# Fitting a minibinder to a bacterial ABM domain

The site on this bacterial ABM domain-containing protein posed a mixed chemical problem. Leucine, phenylalanine and alanine side chains offered a nonpolar surface, but they lay among charged residues and exposed backbone groups. A binder had to cover the greasy part while leaving its polar neighbors either paired or in water.

The structures and binding effects described here were all model predictions, and experiments might show something different.

Target sequence: MLERVRRSEMLSLIVSVQVKPEKRKRFLEVIADNAARSVRDEPGCLRFDVVEHAEEPNHFFFYELYRDAEAFAEHKAAPHFADWRVGADECLVPGSQVNTFAEVLVSESDATAHA

Starting minibinder, 94 residues: MPVYRFRIPNPSDEDYRRRRFRSLARLRRELGEYGVSVEVLDRGDVIELIVRNATPGYARVVRIFARYLAGDPNFSERDALEFLRFMIRQVRRQ

Here is the predicted structure of the unmutated complex.
Amino acid sequence: MLERVRRSEMLSLIVSVQVKPEKRKRFLEVIADNAARSVRDEPGCLRFDVVEHAEEPNHFFFYELYRDAEAFAEHKAAPHFADWRVGADECLVPGSQVNTFAEVLVSESDATAHA
Amino acid sequence: MPVYRFRIPNPSDEDYRRRRFRSLARLRRELGEYGVSVEVLDRGDVIELIVRNATPGYARVVRIFARYLAGDPNFSERDALEFLRFMIRQVRRQ
Repeated sequence: MLERVRRSEMLSLIVSVQVKPEKRKRFLEVIADNAARSVRDEPGCLRFDVVEHAEEPNHFFFYELYRDAEAFAEHKAAPHFADWRVGADECLVPGSQVNTFAEVLVSESDATAHA
Repeated sequence: MPVYRFRIPNPSDEDYRRRRFRSLARLRRELGEYGVSVEVLDRGDVIELIVRNATPGYARVVRIFARYLAGDPNFSERDALEFLRFMIRQVRRQ
């Protein structure tokens, strides 16, 4: 039985990356694998969305949602994160990844409605 | 308050060890701003952290940072600091 996750403990991560144009196909394979394995294999990864800037090709954003800070730290230790890091080093414009840690104020997937 | 003790590997590679100790010094300084004492002890094959004057929330921050983040080559120093400060903010909101 899954316990409800408290919003005050949750962590959102918003990532911005720029991808080398010649590496676009490889990048999409790598990030799709990371996103899928994160949601499938990490009980604490609640969401992992990948989107592309509407006007700037090869500029992507990830929205990641974790049950708590420890869940995010466990994500960093996962084997699929290590695989992502190898692919990211190959595909990303150097220095282009920007990570923003954010507090969750509203989430439609938030189970706190039952508390 | 209870005293908390955590042990993490002490890398044999000098550059990695230097990076880990630099990261732990930052942890100590950040927590010190809130009255939390973090002592970092080189025990040879392990590094021992002794945490005093901490609520369970602050002790958890030290454990997570030390276990997963301190000196991690896959996590920039800027991102590690931002994550540390995020965790401290969550503790302070309680």

The binder initially met the target mainly through helices 2 and 3. Helix 2 lay by target Glu70, while Phe83 and Phe86 on helix 3 rested against target Leu11 and Phe101. Each step mutated the best design so far, called the baseline.

## 1. Ile8 to Gly and Arg78 to Pro

Binder Ile8 in strand 1 became Gly, and Arg78 in helix 3 became Pro. Neither had been in steady contact with the target. The pair greatly weakened predicted binding, and the starting design remained the baseline.

The variant could not be placed on the target with confidence, so there were no new contacts to interpret. Damage to the fold was a plausible cause, since glycine removes side-chain packing from a strand and proline interrupts a helix's hydrogen bonds.

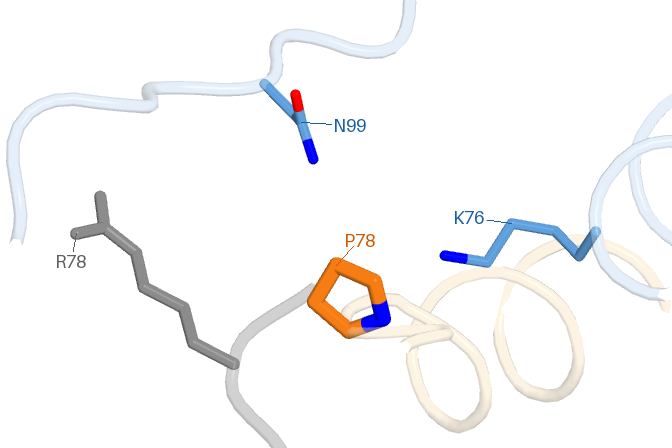
Arg78 to Pro, with the variant overlaid on the earlier pose, showing the old side chain in gray, the new one in orange and target Lys76 and Asn99 in blue. The close-ups each come from a single predicted structure, whose polar contacts are dashed; some don't hold up in repeat predictions, and the text doesn't count them.

## 2. Val40 to Ile and Gly71 to Ala

Binder Val40 in strand 2 became Ile, and Gly71 in helix 2 became Ala. Neither had touched the target consistently. In this variant, predicted recognition was far better, and it became the baseline.

Ala71 nestled against target Lys76 and Ala77, while Ile40 stayed out of the interface. Binder Arg67 gained a salt bridge to target Glu70, binder Tyr68 shifted from target Ala73 and Glu74 to Phe72 and Lys76, and binder Phe75 left target Phe72. Alanine may have filled a small gap and steadied the helix, although Ile40 could also have helped through the fold.

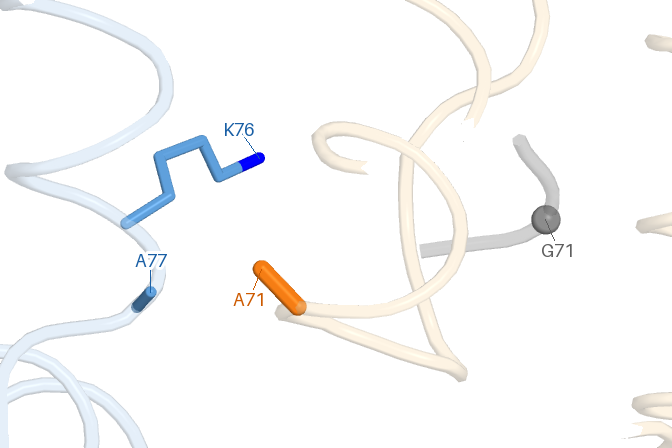
Gly71 to Ala beside target Lys76 and Ala77, with the old binder overlaid on the new pose.

## 3. Ile64 to Arg and Glu82 to Gln

Binder Ile64 in helix 2, which lay against target Glu70, became Arg. Glu82 in helix 3, which leaned on target Phe101, became Gln. Swapping these in left a much weaker predicted binder, and both were dropped.

Arg64 touched target Ala69 and formed a salt bridge with Glu70. Gln82 kept its contact with target Phe101 and added a hydrogen bond to the backbone of Asn99. These apparent gains did not explain the result. Possibly, crowding arginine into the interface and stripping away its water cost more than the salt bridge repaid.

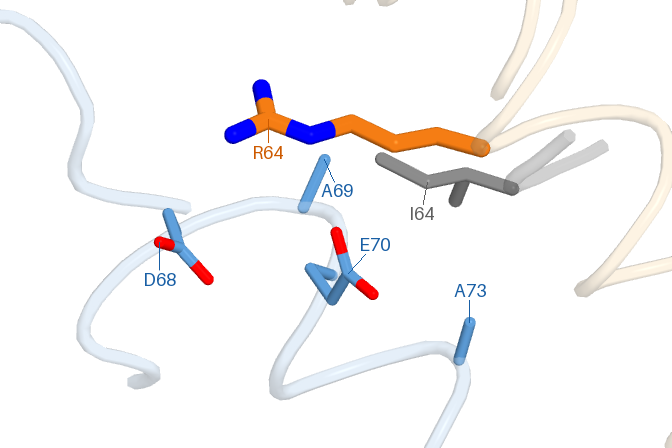
Ile64 to Arg, with target Asp68, Ala69, Glu70 and Ala73.

## 4. Phe21 to Leu and Val91 to Ala

Binder Phe21 in helix 1 became Leu, and Val91 in helix 3 became Ala. Neither had a lasting partner on the target. With these introduced, modelled binding held about steady, and the baseline stayed.

The new residues did not engage the target either, and the fold apparently tolerated the smaller side chains.

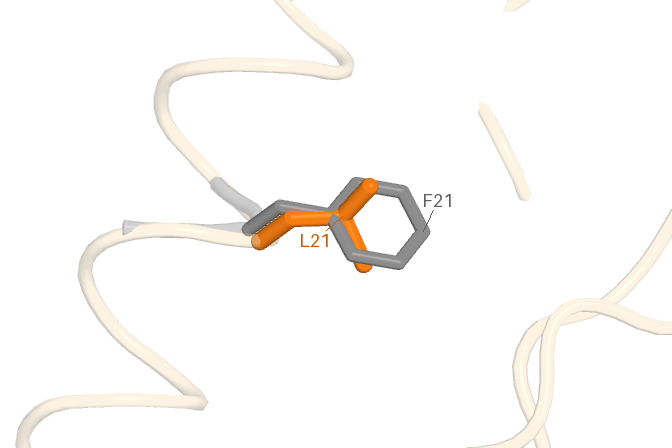
Phe21 to Leu, with no target residue near enough to draw.

## 5. Ser76 to Arg and Glu82 to Ala

Binder Ser76, a loop residue with no steady target contact, became Arg. Glu82, against target Phe101, became Ala. Grafting these onto the baseline improved its predicted grip, and both were carried forward.

Arg76 formed a hydrogen bond to the backbone of target Gln97, and Ala82 still touched target Phe101. Binder Ile64 also picked up target Ala69. The gain may have come from the new hydrogen bond, from removing a carboxylate beside an aromatic ring, or from both.

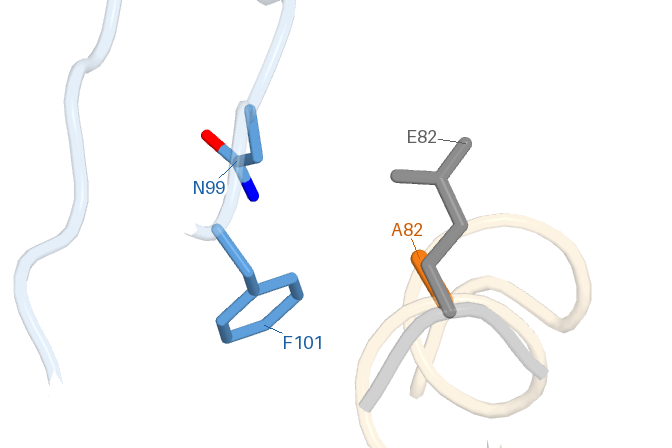
Glu82 to Ala, with target Asn99 and Phe101.

## 6. Ile64 to Thr and Arg67 to Leu

In binder helix 2, Ile64 became Thr and Arg67 became Leu. The isoleucine had covered target Ala69 and Glu70, and the arginine had paired with that same glutamate. The mutations left predicted binding essentially unchanged and were not kept.

Thr64 preserved the isoleucine's contacts, whereas Leu67 only grazed target Glu70. The Arg67 salt bridge thus seemed dispensable, perhaps because binder Arg63 also paired with that glutamate.

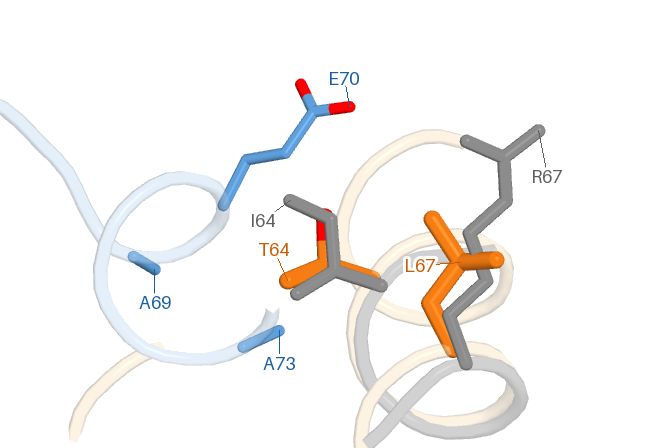
Ile64 to Thr and Arg67 to Leu, with target Ala69, Glu70 and Ala73.

## 7. Glu14 to Arg and Ile64 to Thr

Binder Glu14, outside the interface in helix 1, became Arg. Ile64, on target Ala69 and Glu70, again became Thr. Predicted recognition was intact but no better, so the baseline stood.

Arg14 found no target partner, and Thr64 touched only target Ala69. Packing against Glu70 from this position apparently mattered little.

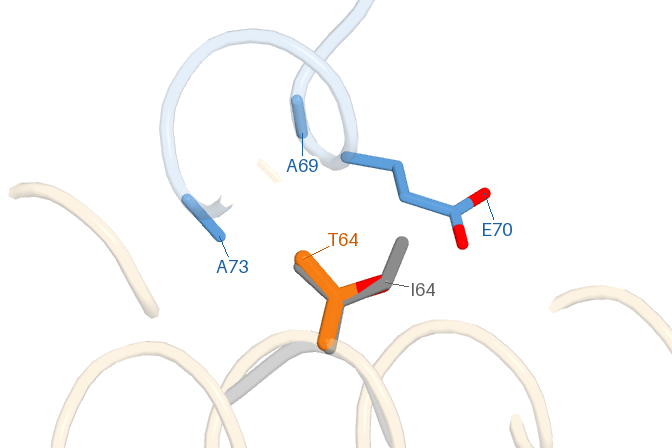
Ile64 to Thr, with target Ala69, Glu70 and Ala73.

## 8. Glu14 to Arg and Arg26 to Ala

In binder helix 1, Glu14 became Arg and Arg26 became Ala. Neither had engaged the target. The swap left an about equally good predicted binder and was not adopted.

Both replacements also stayed clear of the target, which suggested that these charges had little bearing on the interface.

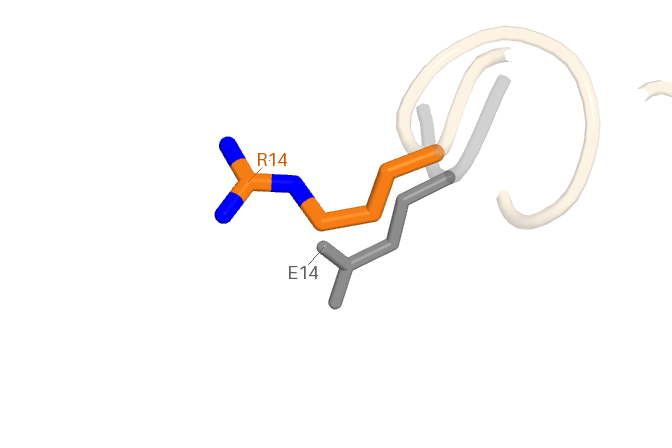
Glu14 to Arg, with no target residue close enough to show.

## 9. Ile64 to Thr and Asn74 to Gly

Binder Ile64, against target Ala69 and Glu70, became Thr. Loop residue Asn74, whose backbone formed a hydrogen bond with target Arg85, became Gly. Introducing the pair gave roughly steady computed binding, and the baseline was retained.

Thr64 rested on target Ala69, while Gly74 had no persistent contact. The lost hydrogen bond was probably worth little, as is common where water can substitute.

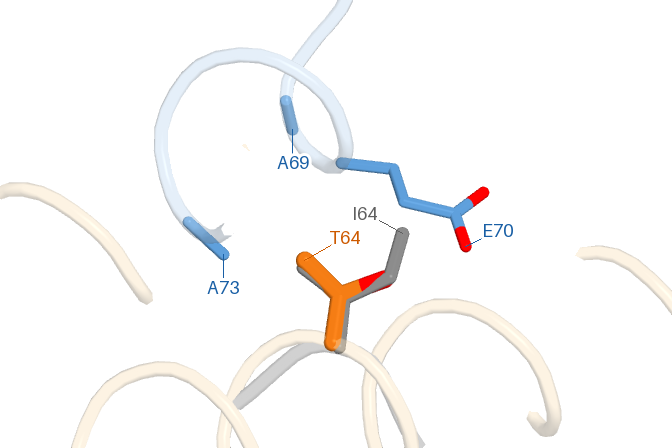
Ile64 to Thr beside target Ala69, Glu70 and Ala73.

## 10. Val46 to Ile and Ile64 to Thr

Binder Val46 in strand 3, which had no regular target contact, became Ile. Ile64, on target Ala69 and Glu70, became Thr. Grafting these onto the baseline left its predicted grip about the same, and neither was kept.

Ile46 stayed outside the interface, and Thr64 touched target Ala69 and Glu70. Threonine branches at the same carbon as isoleucine, which may explain why it was repeatedly tolerated.

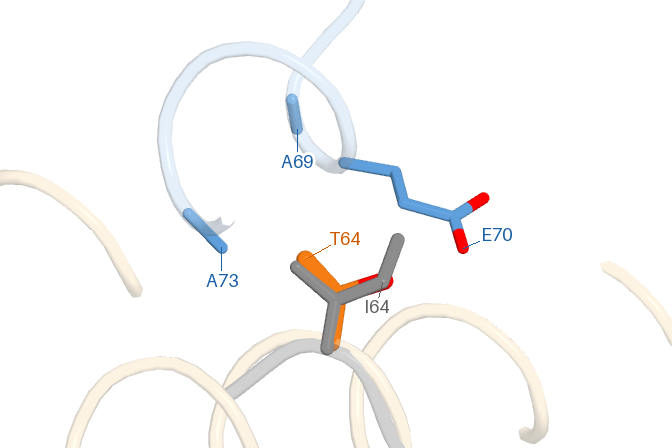
Ile64 to Thr, shown with target Ala69, Glu70 and Ala73.

## 11. Ala71 to Trp and Gln90 to Val

Binder Ala71, against target Lys76 and Ala77, became Trp. Gln90 in helix 3, hydrogen-bonded to the backbone of target Ser8 and Met10, became Val. The pair weakened predicted binding and was discarded.

Trp71 kept the alanine's contacts and spread onto target Ala73 and Glu74, but Val90 merely brushed target Ser8. Binder Ile64 lost target Ala69, and binder Phe86 lost target Phe101 and Ala102. Valine's side chain could not replace glutamine's hydrogen bonds, and the bulky indole may also have nudged the binder out of position.

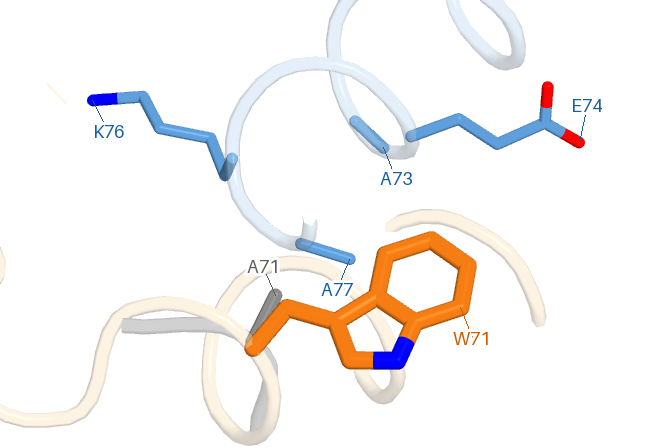
Ala71 to Trp, with target Ala73, Glu74, Lys76 and Ala77.

## 12. Ala71 to Ile and Met87 to Val

Binder Ala71, on target Lys76 and Ala77, became Ile. Met87 in helix 3, which touched target Ala69, became Val. Modelled recognition was poorer in this variant, so the baseline stayed.

Ile71 additionally reached target Glu74, while Val87 scarcely reached Ala69. Binder Arg67 moved its salt bridge from target Glu70 to Glu74, and binder Tyr68 gained a hydrogen bond to target Lys76. Losing methionine's reach may have hurt, and both new residues, being beta-branched, suit helices less well than those they replaced.

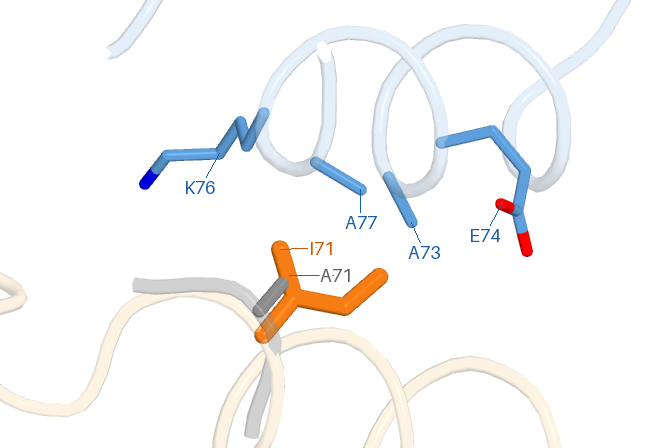
Ala71 to Ile, with target Ala73, Glu74, Lys76 and Ala77.

## 13. Asp79 to Ser and Gln90 to His

In binder helix 3, Asp79 became Ser and Gln90 became His. The aspartate had lain against target Asn99 and hydrogen-bonded to it, while the glutamine had bonded to the backbone of target Ser8 and Met10. Swapping these in left a far weaker predicted binder, which was set aside.

Ser79 made only glancing contact with target Asn99 and Phe101, and His90 lay against target Glu9. Binder Arg76 added packing with target Gln97. Losing hydrogen bonds toward both ends of helix 3 was the likely cause, though the two mutations' shares could not be separated.

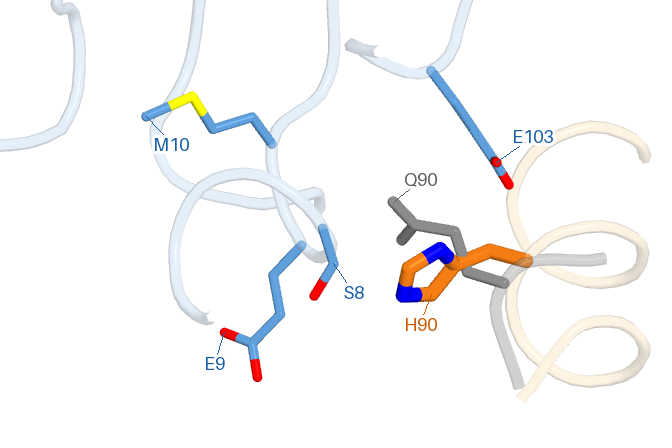
Gln90 to His, with target Ser8, Glu9, Met10 and Glu103.

## 14. Arg76 to Ser and Phe86 to Trp

Binder Arg76, bonded to the backbone of target Gln97, reverted to Ser. Phe86, seated on target Leu11, Phe101, Ala102 and Glu103, became Trp. With both introduced, predicted binding was looser, and the baseline held.

Ser76 made no steady contact. Trp86 lay on target Met10, Leu11 and Phe101 and hydrogen-bonded to the backbone of Ala102. Binder Asp72 lost its packing and salt bridge with target Lys76, and binder Gln90 lost its bond to target Ser8. The larger ring may have shifted the interface, but the missing arginine could equally have been responsible.

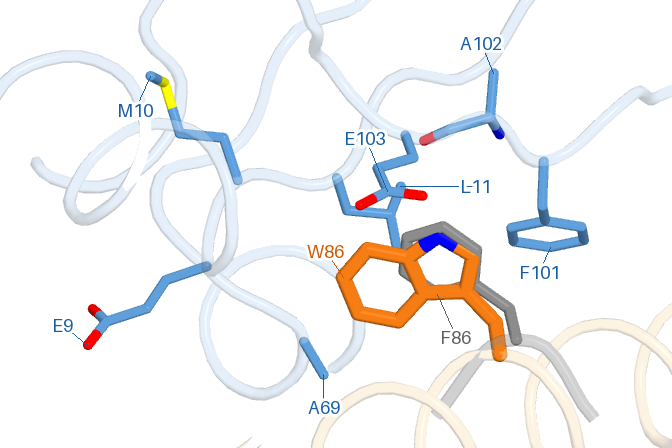
Phe86 to Trp, with target Glu9, Met10, Leu11, Ala69, Phe101, Ala102 and Glu103.

## 15. Phe75 to Asp and Asp79 to Asn

Binder loop residue Phe75, by now without a steady target contact, became Asp. Asp79, hydrogen-bonded to target Asn99, became Asn. Grafting these onto the baseline loosened its predicted grip, and both were dropped.

Asp75 formed a salt bridge with target Lys76, to which binder Tyr68 also gained a hydrogen bond. However, Asn79 touched target Asn99 without bonding to it, and binder Arg76 lost its bond to target Gln97. As in step 13, the carboxylate at position 79 may have mattered, although Asp75 could also have reshaped the loop.

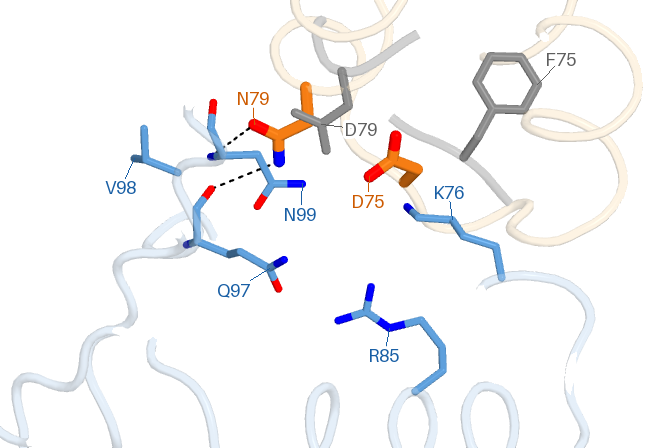
Asp79 to Asn and Phe75 to Asp, with target Lys76, Arg85, Gln97, Val98 and Asn99.

## 16. Arg63 to Tyr and Ile64 to Arg

In binder helix 2, Arg63, salt-bridged to target Glu70, became Tyr. Ile64, on target Ala69 and Glu70, became Arg. The pair sharply weakened predicted binding and was not kept.

Tyr63 hardly met target Glu70, while Arg64 kept the isoleucine's contacts and formed its own salt bridge to that glutamate. Binder Asp72 lost its salt bridge with target Arg85. Both variants containing Arg64 fared much worse, suggesting a poor fit for a long, charged side chain there, though it was never tested alone.

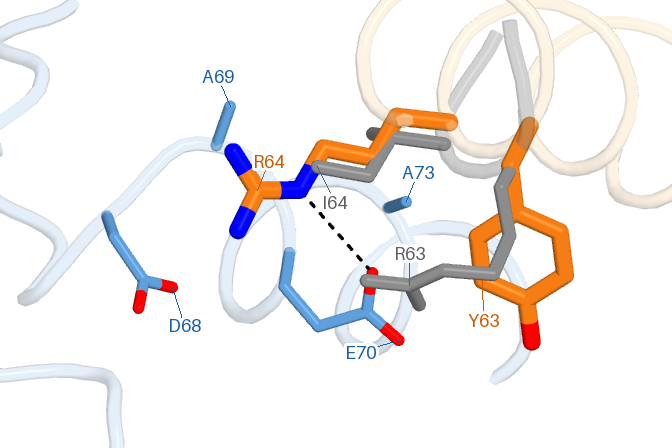
Ile64 to Arg and Arg63 to Tyr, with target Asp68, Ala69, Glu70 and Ala73.

## The resulting design and what the target favored

The best design came from step 5 and carried Val40 to Ile, Gly71 to Ala, Ser76 to Arg and Glu82 to Ala. It was predicted to bind far better than the starting design, with a confidently modelled interface.

Final sequence: MPVYRFRIPNPSDEDYRRRRFRSLARLRRELGEYGVSVEILDRGDVIELIVRNATPGYARVVRIFARYLAADPNFRERDALAFLRFMIRQVRRQ

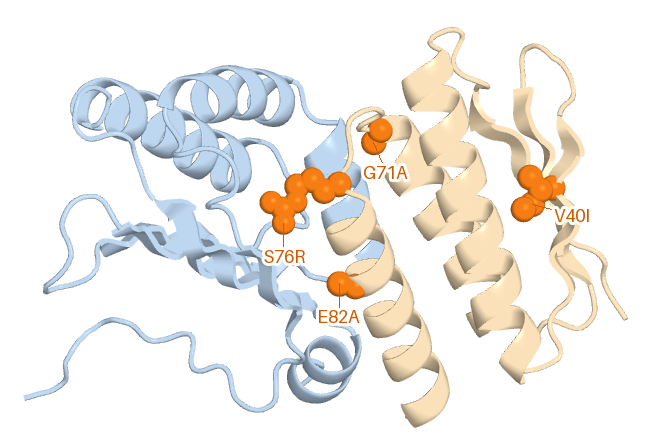
The whole final complex, with the target in pale blue, the binder in pale orange and side chains that differ from the start as orange spheres.

The predictions favored a nonpolar center on binder helix 3. Phe83 covered target Leu11, Ala69, Phe72 and Phe101, Phe86 extended that patch to target Ala102 and Glu103, and Met87 reached target Ala69. Compact side chains suited the close approaches, with alanine at binder positions 71 and 82 and isoleucine or threonine at 64.

Around that center, the favored design supplied polar partners. Binder Asp79 bonded to target Asn99, and binder Arg76 and Gln90 bonded to the target's backbone. Salt bridges joined binder Arg63 to target Glu70, binder Asp72 to target Lys76 and Arg85, and binder Arg93 to target Glu103. Binder Asp72, Phe83 and Arg93 were never mutated, so their roles rested on contacts alone, while Arg67 and Asn74 appeared replaceable.

Since mutations came in pairs, individual blame remained an inference. With that limit, the predictions favored avoiding arginine at binder position 64, extra bulk at 71 or 86, a short branched residue at 87, loss of the hydrogen bonds at 79 and 90, and glycine or proline within strands and helices. They favored preserving the snug center and its flanking hydrogen bonds over simply adding contacts.